# Varying a minibinder against a Cyperoideae UBC core domain-containing protein

The binder covered a largely hydrophobic patch of strands, bordered by helices, charged loops and the C-terminal tail, on a UBC core domain-containing protein from Cyperoideae.

Target sequence: MSAYARRRLKQDFLELEKNPSSRIFGVLRNNDLMIWDVIICGPKDTPWEEGIFQLSLEFSEDYPHAPPIAKFISRMFHPNVFEDGTVCLDILLYNNCWTPAWSSYSLLIAIQSILCDPFIHSAANFEAAKLFDTDRRAYNRRVFEIVELSWNSEDLPFN

Starting binder, 94 residues: SNTDGLNPIKQPLEFFAFMMKVGAPPRNIVKILDKFVEAVVEIAESDDPKVLKISQDKLKDVFKEYIDDEDIRDKVRDKSFELLEELYEEKLAL

Folding the sequences together gives this model.
């Protein structure tokens, strides 16, 4: 079981390394396949574009049959991100939504994509969801503040 | 993957880390990195023997556009050229 999880994680990490155009970059924390430190750049042509967001993925020995825990280390203001940084997506939270067909690379692409396309009706952050829905200009001002905060991350995993 | 000839590609992460370290302007780092990644892909995919020089020349214009401080611009240029040369040599060894 743990050998199978590690083989799949090696394949997924290689997939990430082969796709630099994704604007997602990762390293293994302390050379541990079970913990990834990830940088997600914001999607082009969005208020997030200039953002440099640090995220961790923590895997279990049940991977790929169980999803990782995804948590932003960077300060975030987003409908689908809890105050503690935990990413709130159905594929990560409910047993029957995740399948082994997901790779961790495709999960990271999905997380990047939701930055500019949140699911506001199942929000983890109600203030962010409300602003997104009712006052998009105010929402975008908060996003720009978050983007600027992302630039001050002195503890990036690769220096 | 259609990039089997270049596995894995580490130069973009190294360049990103370097730009953070030397204090490249934060609002432009992602834009500069996007152009560097374009250069990486061009070098990986092109049969043009001049692809390295062409890519390096394009990047000089990018650094001039996005980095005002001459000392930082020179450091970023030199690192980018070093990394692209490494990539090109790895490609030739295949």
């Amino acid at each position: 079981m743990s050998a199978y999880a590690r083989r799949r994680l090696k394949q997924d990490f290689l997939e990430l390394e082969k796709n630099p155009s994704s604007r997602i970059f990762g390293v293994l924390r302390n050379n541990d396949l079970m913990i990834w430190d990830v940088i997600i750049c914001g999607p082009k042509d969005t208020p997030w574009e200039e953002g440099i967001f640090q995220l961790s993925l923590e895997f279990s020995e049940d991977y790929p049959h169980a999803p990782p825990i995804a948590k932003f280390i960077s300060r975030m203001f987003h409908p689908n991100v809890f105050e503690d940084g935990t990413v709130c997506l159905d594929i990560l939270l409910y047993n029957n939504c995740w399948t082994p067909a997901w790779s961790s690379y495709s999960l990271l692409i999905a997380i990047q994509s939701i930055l500019c396309d949140p699911f506001i009706h199942s929000a983890a952050n109600f203030e962010a969801a409300k602003l997104f829905d009712t006052d998009r200009r105010a929402y975008n001002r908060r996003v720009f503040e978050i983007v600027e905060l992302s630039w001050n991350s002195e503890d990036l995993p690769f220096n | 993957s259609n990039t089997d000839g270049l596995n894995p590609i580490k130069q973009p992460l190294e360049f990103f880390a370097f730009m953070m370290k030397v204090g490249a302007p934060p609002r432009n780092i992602v834009k500069i990195l996007d152009k560097f990644v374009e250069a990486v892909v061009e070098i990986a995919e092109s049969d043009d023997p001049k692809v390295l020089k062409i890519s390096q020349d394009k990047l000089k214009d990018v650094f001039k556009e996005y980095i005002d401080d001459e000392d930082i611009r020179d450091k970023v240029r030199d690192k980018s050229f070093e990394l692209l040369e490494e990539l090109y040599e790895e490609k030739l060894a295949l």

Two binder helices lay across the target's Phe25, Ile39, Cys41 and Ile52, reaching its Glu17 and Pro20 on one side and Trp151 on the other. All structures and binding effects were computed, and none was measured. Each round mutated the running best, initially the starting binder, and was compared with it.

## Round 1: T3I/A17S

The binder's loop residue Thr3 grazed target Lys18, while Ala17 in helix 1 rested against target Phe158. With T3I/A17S, predicted binding moved upward, and the variant became the running best.

Ile3 stayed marginal, Ser17 only brushed Phe158, and binder Phe16 gained target Phe25. These contacts did not clearly explain the gain.

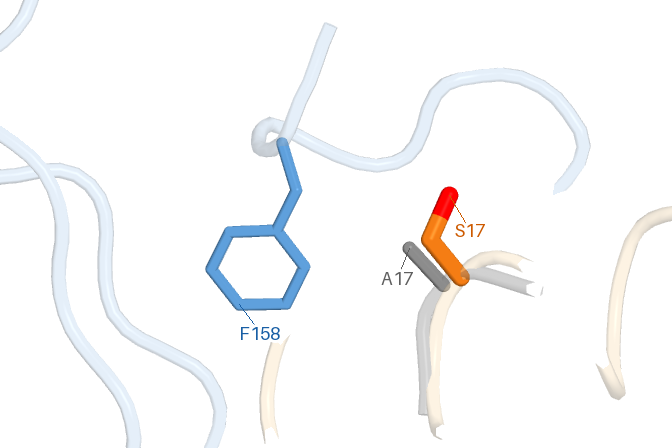
A17S beside target Phe158, with the old side chain gray, the new one orange and target residues blue. The close-ups each come from a single predicted structure, whose polar contacts are dashed; the discussion ignores those that don't recur across predictions.

## Round 2: F16Y

Phe16 in binder helix 1 sat among the target's Phe25, Ile39, Ile52 and Phe158. When the binder took on F16Y, its predicted engagement was impaired.

Tyr16 traded Phe25 for target Leu156, which binder Met20 lost. The added hydroxyl was probably costly to bury in this nonpolar hollow.

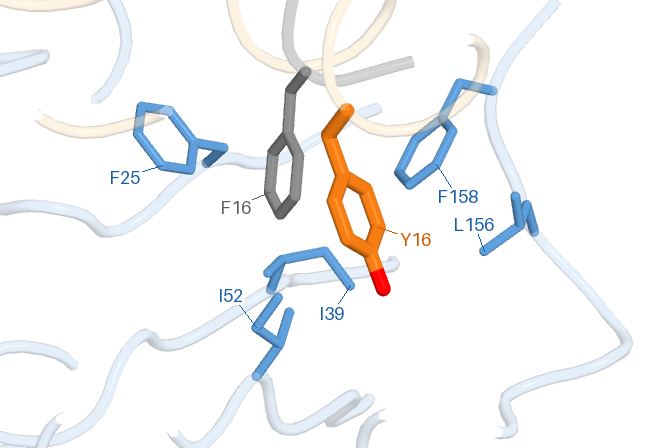
F16Y among target Phe25, Ile39, Ile52, Leu156 and Phe158.

## Round 3: I3Q/V37W

Binder Ile3 skimmed target Lys18, and Val37 in helix 2 met target Pro20 and Ser21. I3Q/V37W made the design bind far worse in the prediction.

Gln3 made no lasting contact. Trp37 kept both neighbours, but binder Ile9 lost target Glu17 and Phe25, suggesting that the bulky ring disturbed nearby packing.

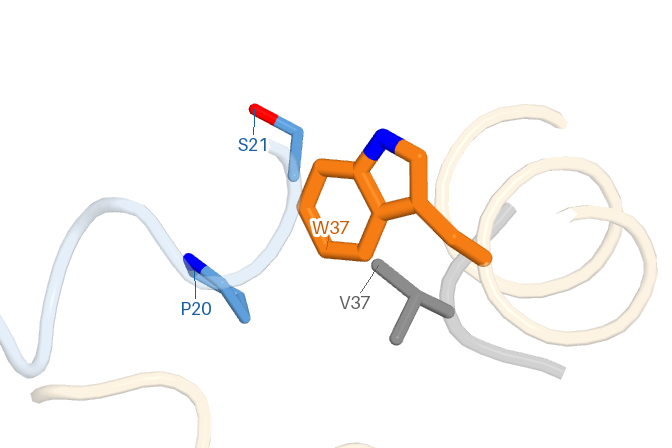
V37W beside target Pro20 and Ser21.

## Round 4: L6Y/V30E

Binder Leu6, in the loop, had no stable partner, whereas Val30 in helix 2 covered target Cys41 and Ile52. After L6Y/V30E, the complex was expected to form far less readily.

The binder could not be placed reliably. A carboxylate on hydrophobic surface near target Glu50 was a plausible cause, although Tyr6 may have contributed.

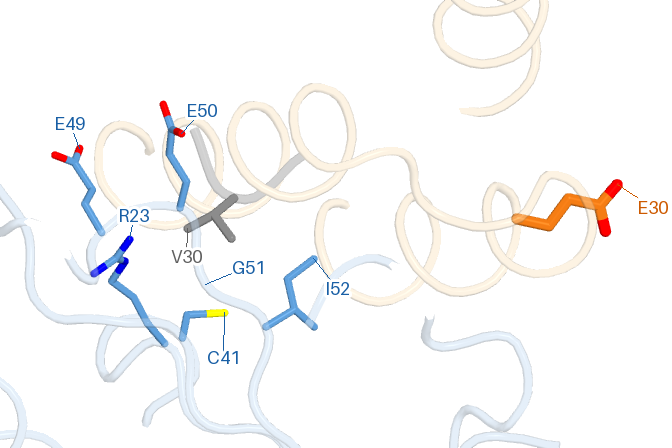
V30E laid onto the earlier design's pose, near target Cys41, Glu50 and Ile52.

## Round 5: L13P

Leu13 in binder helix 1 bridged target Phe25 and Phe158. With L13P in place, the binder was predicted to underperform the running best.

Pro13 retained only Phe25, and contacts around binder Pro8 and Ile9 rearranged. Proline's shorter reach and missing backbone NH probably cost both packing and helix stability.

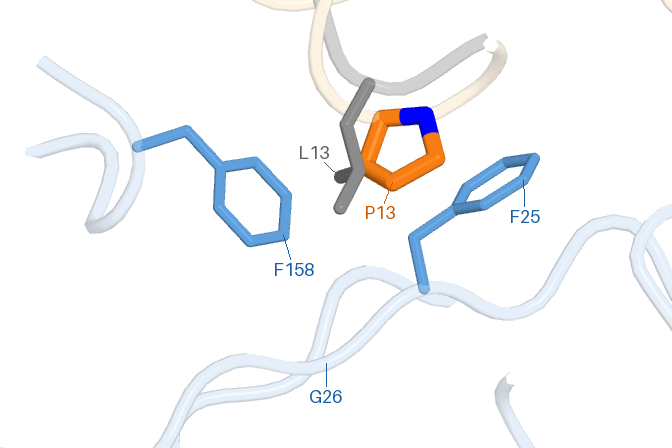
L13P beside target Phe25, Gly26 and Phe158.

## Round 6: R27E/I29M

In binder helix 2, Arg27 lay against target Trp151 and Ile29 against target Ile52. The main point about R27E/I29M was that it greatly weakened the modelled interaction.

Glu27 still reached Trp151, while Met29 hardly met Ile52. Losing a positive charge beside an aromatic ring and acidic neighbours may have hurt, as may the looser packing.

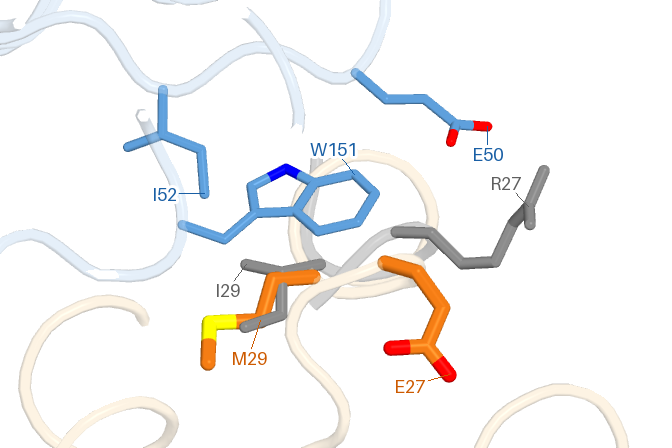
R27E/I29M with target Glu50, Ile52 and Trp151.

## Round 7: I9T/V37T

Ile9 in binder helix 1 touched target Glu17, Pro20 and Phe25, and binder Val37 touched target Pro20 and Ser21. Predicted binding showed no clear movement with I9T/V37T, so the running best stayed.

Thr9 kept those partners and added a backbone hydrogen bond to Glu17, while Thr37 kept Pro20. Threonine branches like isoleucine and valine, which perhaps preserved enough shape.

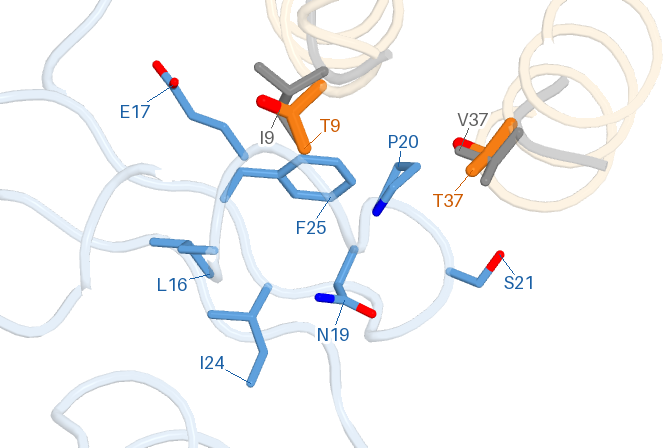
I9T/V37T near target Glu17, Pro20, Ser21 and Phe25.

## Round 8: P8L

Binder Pro8, in the loop just before helix 1, leaned on target Pro20. Once the binder took on P8L, its computed engagement was enhanced, and the mutation was carried forward.

Leu8 kept Pro20 and formed a backbone-to-backbone hydrogen bond with target Glu17, to which binder Asn7 also hydrogen-bonded. Replacing proline frees a backbone NH and relaxes the chain, which likely let the loop settle against the target.

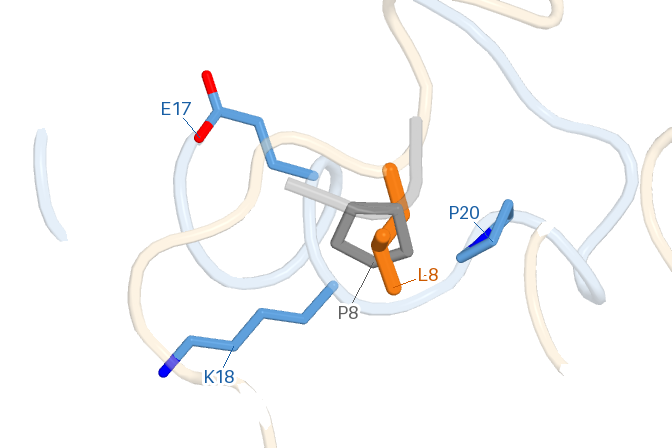
P8L beside target Glu17, Lys18 and Pro20.

## Round 9: I3T/F16L

Binder Ile3 now lacked a steady partner, and Phe16 contacted target Ile39, Ile52 and Leu156. With I3T/F16L, the binder outperformed the running best in the prediction and replaced it.

The restored Thr3 stayed free, and Leu16 kept only Ile52. Contacts alone did not explain the gain, though leucine may have fitted with less strain.

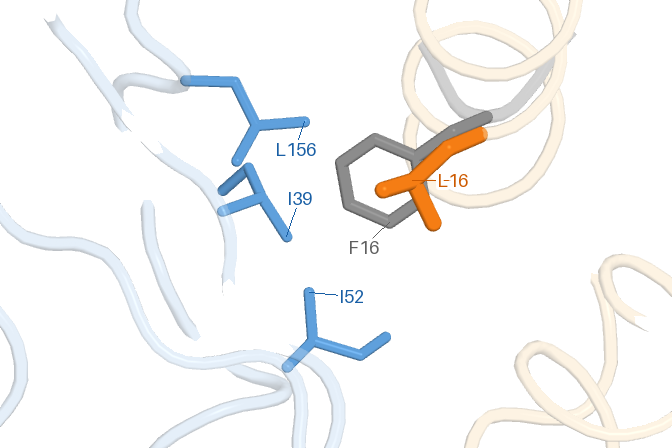
F16L among target Ile39, Ile52 and Leu156.

## Round 10: N7Y/V30N

Asn7 in the binder's loop hydrogen-bonded to target Glu17, while binder Val30 sat against target Cys41, Glu50 and Ile52. Following N7Y/V30N, the complex was predicted to form much less readily.

No dependable binding arrangement emerged. As in round 4, a polar residue had replaced Val30, suggesting a need for nonpolar contact there, but removing Asn7 could also have mattered.

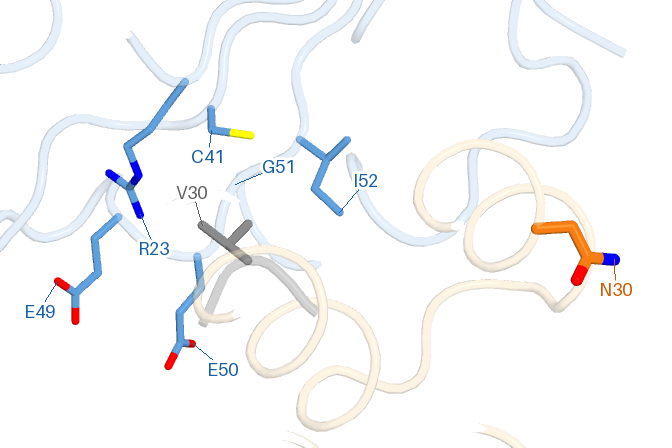
V30N laid onto the earlier design's pose, near target Cys41, Glu50 and Ile52.

## Round 11: D4S/R27K

The binder's loop residue Asp4 brushed target Lys18, and its Arg27 rested on target Trp151. Carrying D4S/R27K, the binder roughly matched the running best in predicted binding and was not kept.

Ser4 had no persistent contact, and Lys27 held Trp151. Together with round 6, this was consistent with either positive side chain serving at position 27.

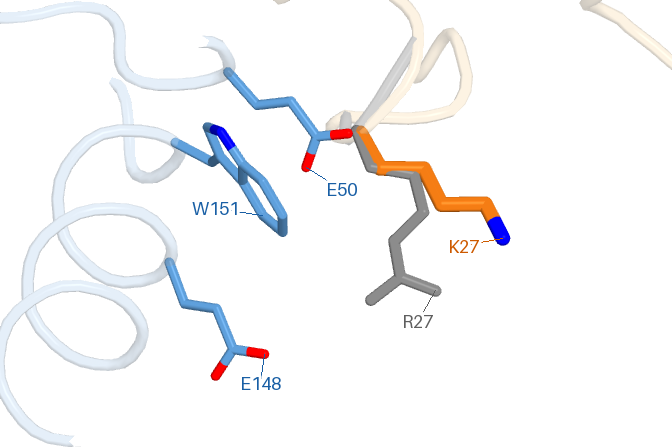
R27K near target Glu50, Glu148 and Trp151.

## Round 12: I9V/L16D

Binder Ile9 nestled among the target's Leu16, Glu17, Pro20, Phe25 and Gly26, while the binder's own Leu16 touched target Ile52. The upshot of I9V/L16D was a weaker computed interaction.

Val9 lost target Leu16 and Gly26, and Asp16 only grazed target Ile39 and Ile52. Both reduced packing and a charge among hydrophobic groups probably carried a cost.

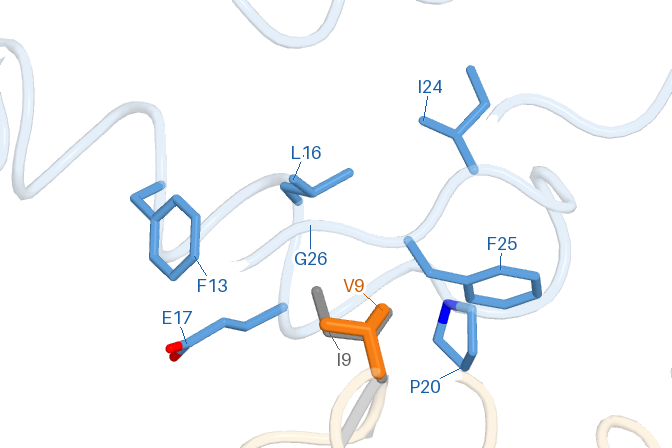
I9V among target Leu16, Glu17, Pro20, Phe25 and Gly26.

## Round 13: L16V/D34P

Binder Leu16 met target Ile52, and Asp34 in helix 2 formed a salt bridge with target Arg23. Under L16V/D34P, predicted binding went sharply downward.

Val16 scarcely reached Ile52, and Pro34 touched target Phe25 with the salt bridge gone. The binder shifted, losing the loop's hydrogen bonds to target Glu17, possibly because proline distorted helix 2.

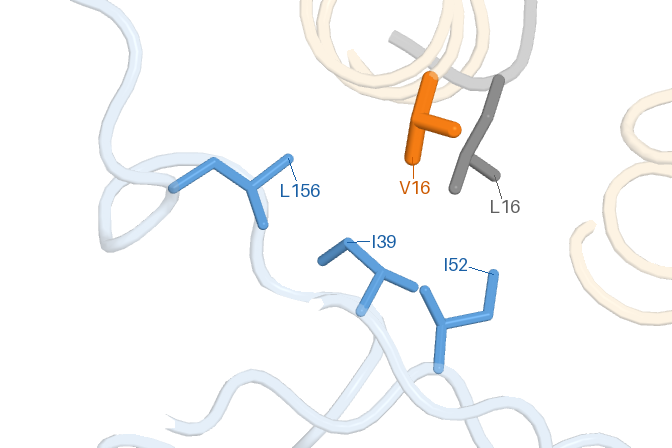
L16V beside target Ile39, Ile52 and Leu156.

## Round 14: L13F/L16F

Binder Leu13 contacted target Phe25, Gly26 and Phe158, and binder Leu16 contacted target Ile52. When the binder took on L13F/L16F, its modelled engagement was severely impaired.

Phe13 lost Gly26 but added target Val27 and Pro157, while Phe16 added target Ile39 and Phe158. These wider contacts did not explain the drop, though neighbouring rings may have crowded each other.

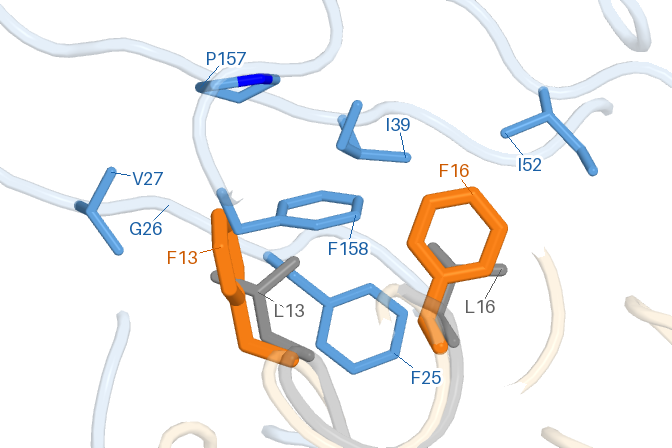
L13F/L16F among target Phe25, Val27, Ile39, Ile52, Pro157 and Phe158.

## Round 15: P12V/K31T

Pro12 in binder helix 1 lay on target Phe25, and Lys31 in helix 2 formed a salt bridge with target Glu50. P12V/K31T was predicted to make the design bind worse.

Val12 kept Phe25, but Thr31 found no steady partner, and the loop's hydrogen bonds to target Glu17 disappeared. Either polar loss could have explained the decline.

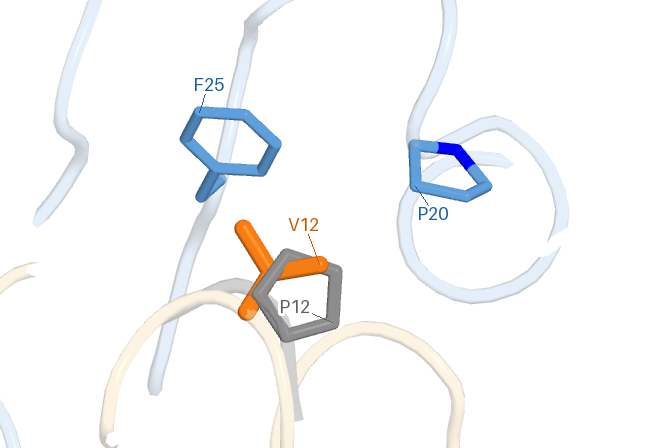
P12V beside target Pro20 and Phe25.

## The overall best design

The round 9 variant, differing from the start by P8L/F16L/A17S, finished best. It was predicted to bind far better than the start, with a confidently modelled interface.

Final sequence: SNTDGLNLIKQPLEFLSFMMKVGAPPRNIVKILDKFVEAVVEIAESDDPKVLKISQDKLKDVFKEYIDDEDIRDKVRDKSFELLEELYEEKLAL

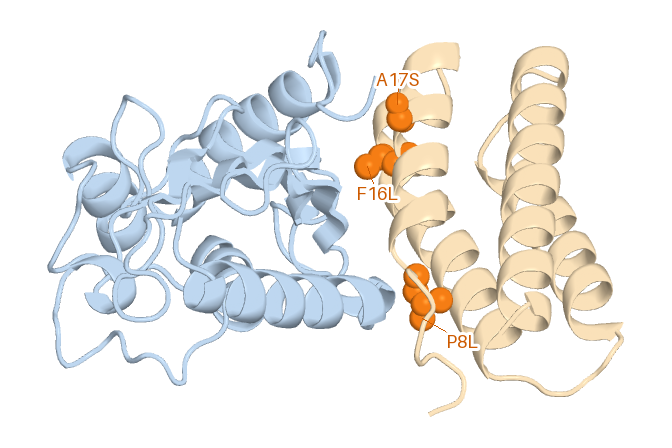
The final complex, with the target pale blue, the binder pale orange and side chains that differ from the start as orange spheres.

## What this target wanted from a binder

The predictions favored a medium-sized aliphatic core: binder Ile9 and Leu13 around target Phe25, and binder Leu16, Ile29 and Val30 around target Ile52. The clearest single gain came from binder Leu8, with the loop hydrogen-bonded to target Glu17.

At the rim, they favored arginine or lysine at binder position 27 against target Trp151, and salt bridges from binder Lys31 and Asp34 to target Glu50 and Arg23, respectively. Threonine was tolerated at binder positions 9 and 37.

They argued against tyrosine at binder position 16 and proline at 13. Paired mutations, where blame was less certain, also warned against polar residues at 30, acidic ones at 16 or 27, proline at 34, tryptophan at 37, and phenylalanine at both 13 and 16.